Q: What is the target, and where does the binder sit?

A: It is a ubiquitin-like protease family profile domain-containing protein from Eurotiomycetidae, possibly just one domain of it. The binder, a nanobody, sits on several strands and their neighbouring loops. All structures and effects here are predictions, with no binding measurements behind them.

Q: These are the starting sequences, each numbered sequentially along its chain.

Target: MGPMIYLAIFSNGPRSAHWAIFVPEAGNPQNPQKGKLIHVTGNPVTGFFLQFKRNYDFTQTRTAHEIIPLTEIDERLVSNPQSTNAPPTNDTTARDQLESVATVVNPPGRSPNPFDTAAPNCQTWIRWYVGELVRRDLVLEAANEVLDNARQNFA

Nanobody: EVQLVESGGGLVQPGGSLRLSCAASGVTSSTSVMGWFRQAPGKGREFVATHYSGSSSGRTNYADSVKGRFTISRDNAGNSVYLQMNSLRAEDTAVYYCLFHDLGGTEVVDDYEYWGQGTQVTVSS

What does the nanobody mutation pair V33A/V108I do?

A: V33 in CDR1 rests on target F49, and V108 in CDR3 nestles among target F10, H18, K53 and Y56. The design ranks far worse than the start. No reliable pose emerges, so its contacts are unknown.

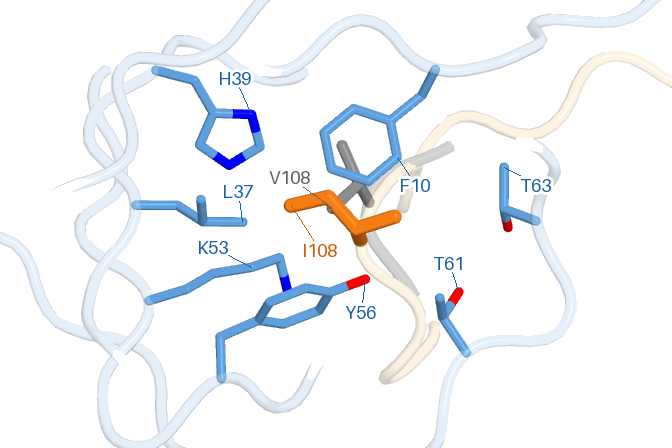
V108I near target F10, L37, H39, K53 and Y56, with the old side chain gray, the new one orange and target residues blue. Dashes in these pictures mark polar contacts in a single prediction; the text counts only contacts that most of the models share.

Q: What about G104S in CDR3?

A: G104 hydrogen-bonds through its backbone to target N90. The predicted effect is negative, and the binder's placement becomes uncertain. The loop may need glycine's flexibility or small size here.

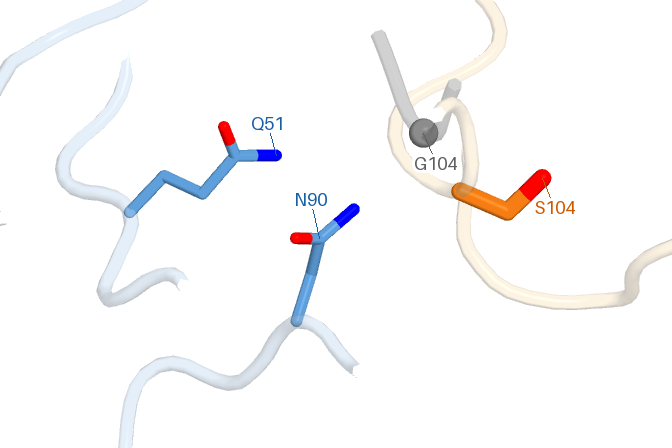
G104S beside target Q51 and N90.

Q: And V108I alone?

A: This enlarges the valine lying against target F10, H18, K53 and Y56. It is predicted to impair binding, again without a dependable pose. The hollow may lack room for isoleucine. The earlier pair fares worse still, suggesting that V33A does harm of its own.

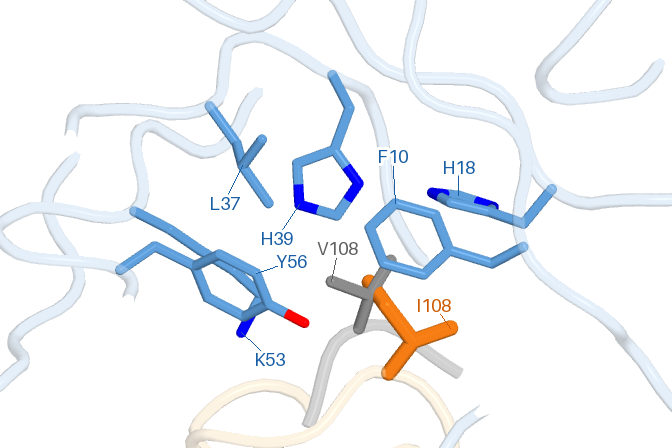
V108I among target F10, H18, L37, H39, K53 and Y56.

Q: How does H101R/D111G in CDR3 fare?

A: H101 touches target G42 and T46 and hydrogen-bonds to N43 and T46, while D111 only grazes G42. The design is much less likely to bind, by the model. With no trustworthy pose, the cause is unclear, and the start remains the running best.

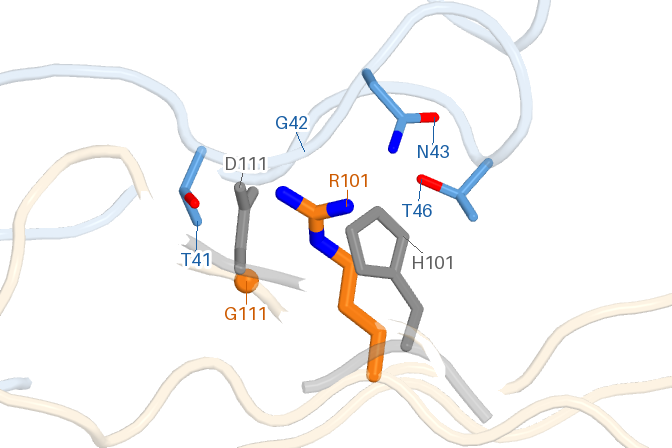
H101R/D111G near target T41, G42, N43 and T46.

Q: What happens with T106Y in CDR3?

A: T106 makes a backbone hydrogen bond to target K53. The design ranks better and becomes the running best. Tyrosine keeps that bond, lies against target Y56, Q60, T61 and P88, and hydrogen-bonds to the D57 backbone. Binder E107 also gains a salt bridge with target R62, though H101 loses its packing on T46. The hydroxyl-tipped ring probably suits a partly polar surface that threonine cannot reach.

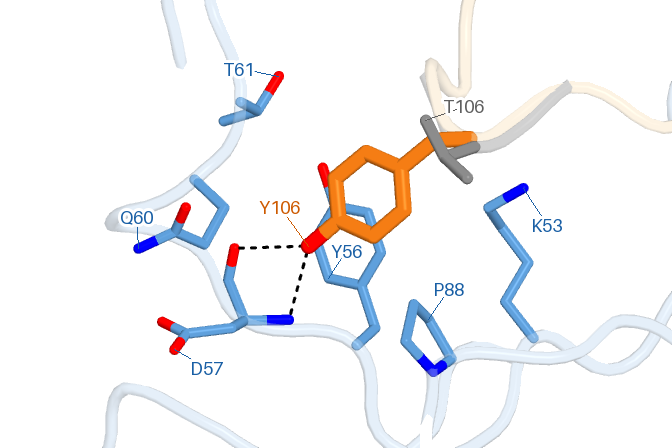
T106Y with target K53, Y56, D57, Q60, T61 and P88.

Q: What about T31F/Y52F/V109T, one in each CDR?

A: T31 has no steady contact, Y52 leans on target F49, and V109 meets target N12 and H18. This design is superior by the score, and all three mutations carry forward. F31 now covers target Q51, N90, D91 and T92, while F52 and T109 keep their predecessors' partners. The added packing may outweigh lost hydrogen bonds to target N43 and N90, but no mutation is isolated here.

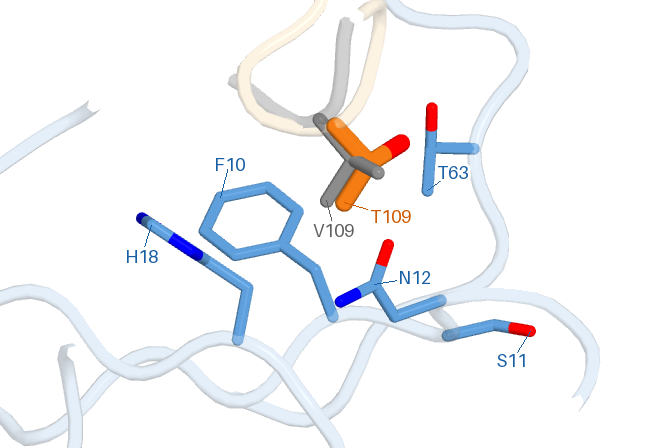
V109T near target F10, S11, N12, H18 and T63.

Q: And the reversion F52Y?

A: F52 lies against target F49. Restoring the hydroxyl is predicted to impair binding, so phenylalanine stays. Tyrosine still meets F49, but binder F31 loses target Q51 and binder T109 loses target H18. The hydroxyl may shift how the nanobody sits.

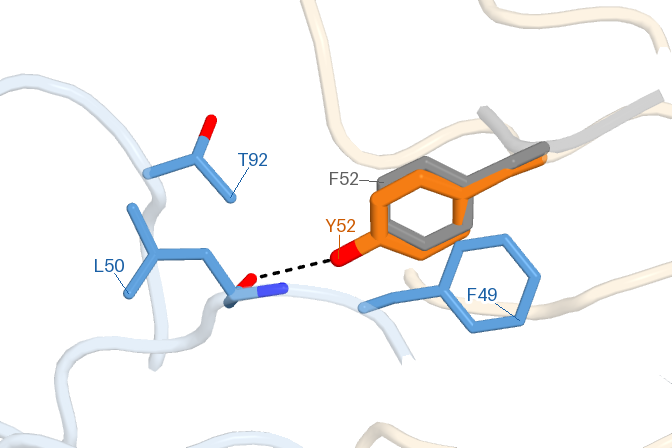
F52Y beside target F49, L50 and T92.

Q: What does H101L/V108P do?

A: H101 now touches target G42 and hydrogen-bonds to T46, and V108 contacts target F10, H18, H39 and K53. The predicted effect is positive, making this the running best. L101 rests on T46, P108 fits against F10, L37, K53 and Y56, and binder F52 gains target T92. Compact proline may stiffen the loop without crowding the hollow, though the credit cannot be divided.

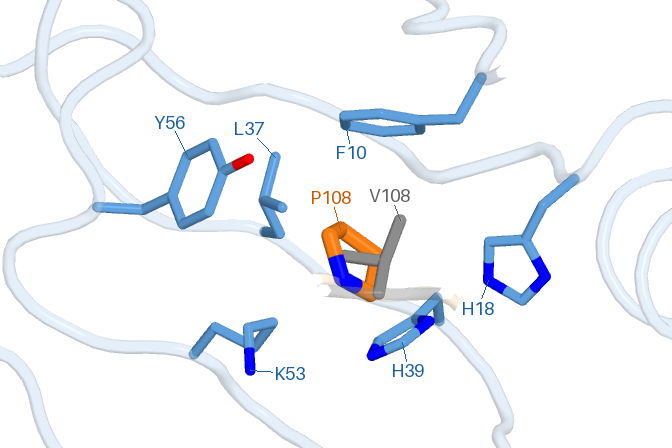
V108P among target F10, H18, L37, H39, K53 and Y56.

Q: How about F31Y/F52Y/L103V/G104A?

A: F31 covers target Q51 and N90 to T92, and F52 touches F49 and T92. L103 in CDR3 contacts target T41 and F49, with a backbone bond to Q51, and G104 bonds to N90. The design is far inferior by the score. Y31 loses Q51 and T92, and V103 no longer reaches F49. Both backbone bonds survive and Y52 adds a hydrogen bond to the target L50 backbone, so thinner packing is a plausible cause.

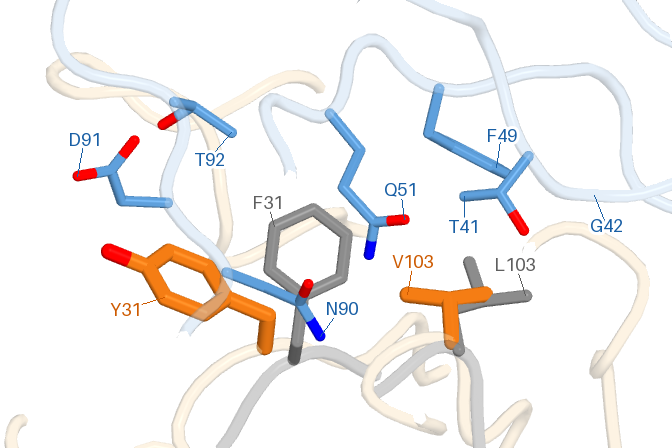
F31Y/L103V with target T41, F49, Q51, N90, D91 and T92.

Q: And F31R/F52Y/G105S/E107D?

A: Besides the two rings just described, this changes CDR3's G105, backbone-bonded to target K53, and E107, which hydrogen-bonds to target T61, R62 and T63 and forms the R62 salt bridge. The design ranks far worse. R31 only brushes its patch, and Y52 loses T92. S105 keeps its bond, while D107 bonds to Y56 and T61 but loses R62 and T63. Lost ring packing may matter, but four changes blur the cause.

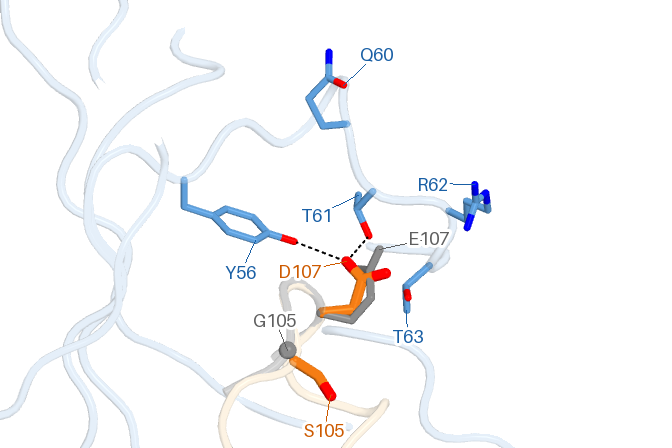
E107D/G105S near target Y56, Q60, T61, R62 and T63.

Q: What about F31W/G104R/E107Y?

A: F31 and G104 both engage target N90, and E107 holds target T61 to T63. The predicted effect is strongly negative. W31 keeps all of phenylalanine's partners, but R104 loses the N90 bond. Y107 touches T61 and R62 and bonds to the Q60 backbone, giving up glutamate's polar links. Binder Y106 also loses its bond to target K53, so bulk may be displacing CDR3.

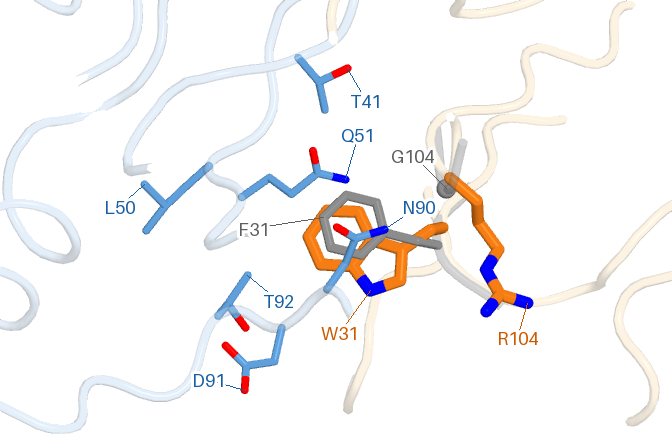
F31W/G104R with target T41, L50, Q51, N90, D91 and T92.

Q: And the double reversion F31T/F52Y?

A: F31 spans target Q51 and N90 to T92, and F52 meets F49 and T92. The design is less likely to bind, by the model, so both phenylalanines stay. T31 scarcely reaches Q51 and N90, while Y52 keeps its packing and bonds to the L50 backbone. Since F52Y is unfavorable alone, the shrunken contact at 31 may be only part of the cost.

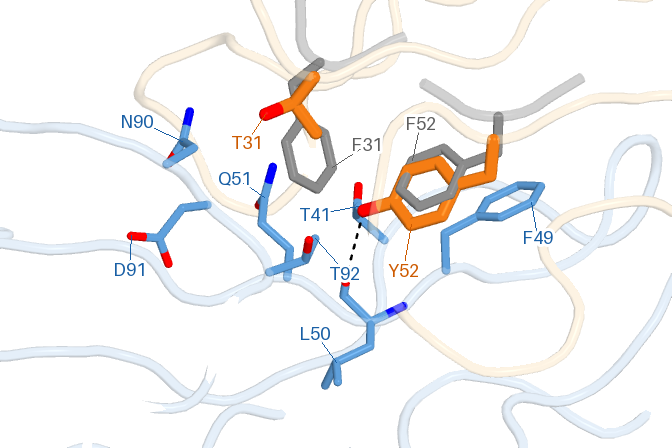
F31T/F52Y with target F49, L50, Q51, N90, D91 and T92.

Q: What does S55R/G58S/E107D/D111I do?

A: In CDR2, S55 skims target T92 and G58 has no steady partner. E107 holds target T61 to T63, and D111 now forms a salt bridge with target R15. The mutations are predicted to improve binding, giving a new running best. R55 lies against target D91, though close to the like charge of R95, and S58 makes no steady contact. D107 hydrogen-bonds to target Y56, T61 and T63, and I111 rests on G42. Binder S56 and S57 gain bonds to target T93 and T92. These contacts may together offset the two lost salt bridges.

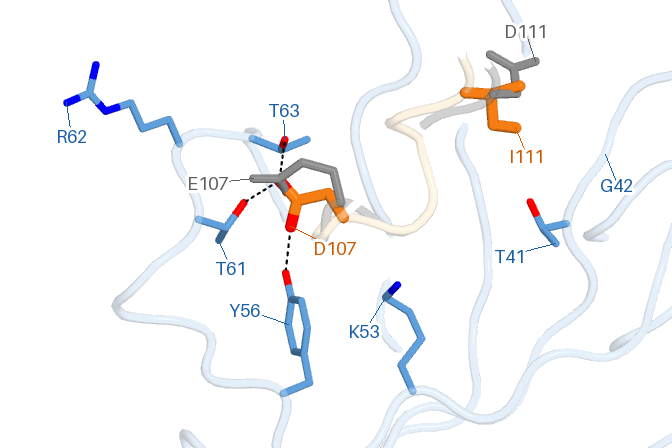
E107D/D111I with target G42, Y56, T61, R62 and T63.

Q: How does F52E fare?

A: F52 sits on target F49. The design ranks far worse. Glutamate still touches F49, but binder framework residue F37 shifts from target V45 to R110. Replacing ring-on-ring packing with a charge that is costly to bury probably explains the drop.

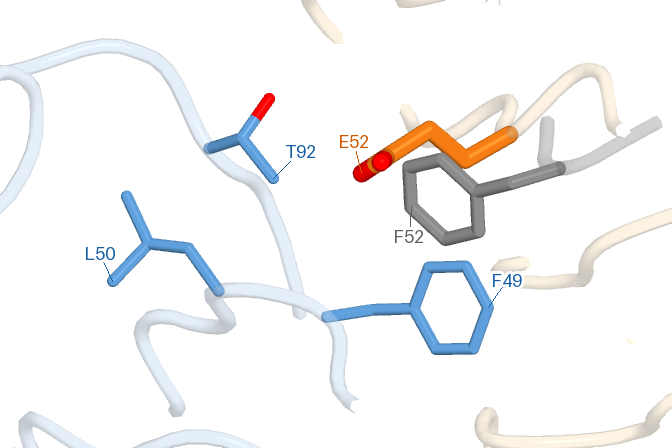
F52E beside target F49, L50 and T92.

Q: And R55H/L101Y/G105D?

A: R55 touches target D91, L101 touches T46, and G105 is backbone-bonded to K53. The design is much less likely to bind, by the model. H55 and D105 keep those contacts, while Y101 trades T46 for packing and a hydrogen bond with N43. Binder D107 loses its bonds to target Y56 and T63, hinting that the larger side chains disturb CDR3.

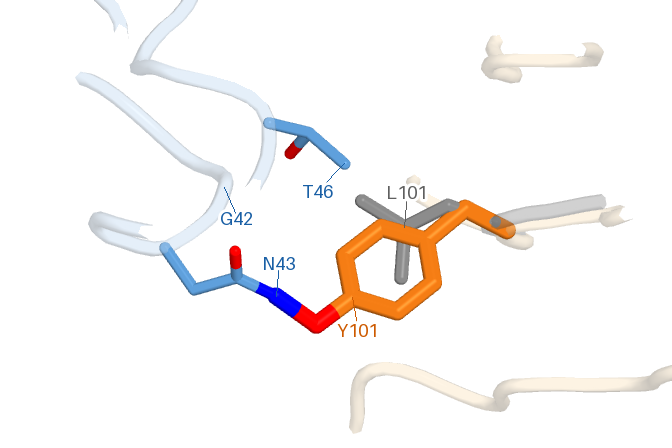
L101Y near target G42, N43 and T46.

Q: Which design is best overall?

A: The one carrying T31F/Y52F/S55R/G58S/H101L/T106Y/E107D/V108P/V109T/D111I. It ranks far better than the start, and its interface is predicted with confidence.

Final nanobody: EVQLVESGGGLVQPGGSLRLSCAASGVTSSFSVMGWFRQAPGKGREFVATHFSGRSSSRTNYADSVKGRFTISRDNAGNSVYLQMNSLRAEDTAVYYCLFLDLGGYDPTDIYEYWGQGTQVTVSS

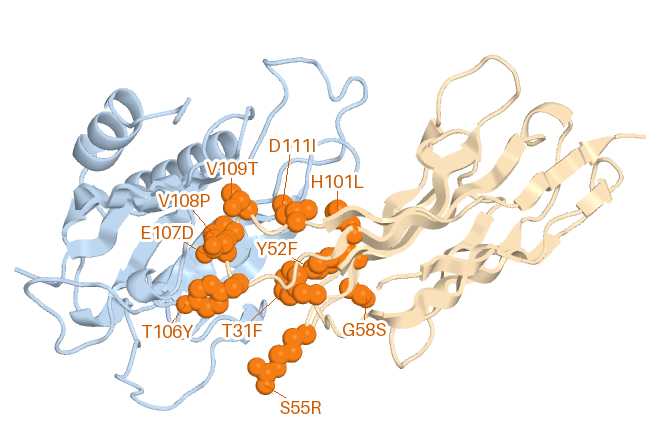
The final complex, with the target pale blue, the binder pale orange and side chains that differ from the start as orange spheres.

Q: What does this target want from a binder?

A: The predictions favor nonpolar packing around target F49, from binder V33, F52 and L103, and a CDR3 whose backbone bonds to target Q51, N90 and K53. Single mutations support tyrosine at binder 106, phenylalanine at 52 and glycine at 104. Evidence from combinations favors phenylalanine at 31 over target N90 to T92, leucine at 101, glycine at 105, compact proline at 108 beside target F10, and an acidic residue at 107 bonding to target T61 and T63. The predictions argue against tyrosine or glutamate at 52, serine at 104 and isoleucine at 108, and, less directly, against shrinking 33 or 103 or adding bulk at 101 or 104.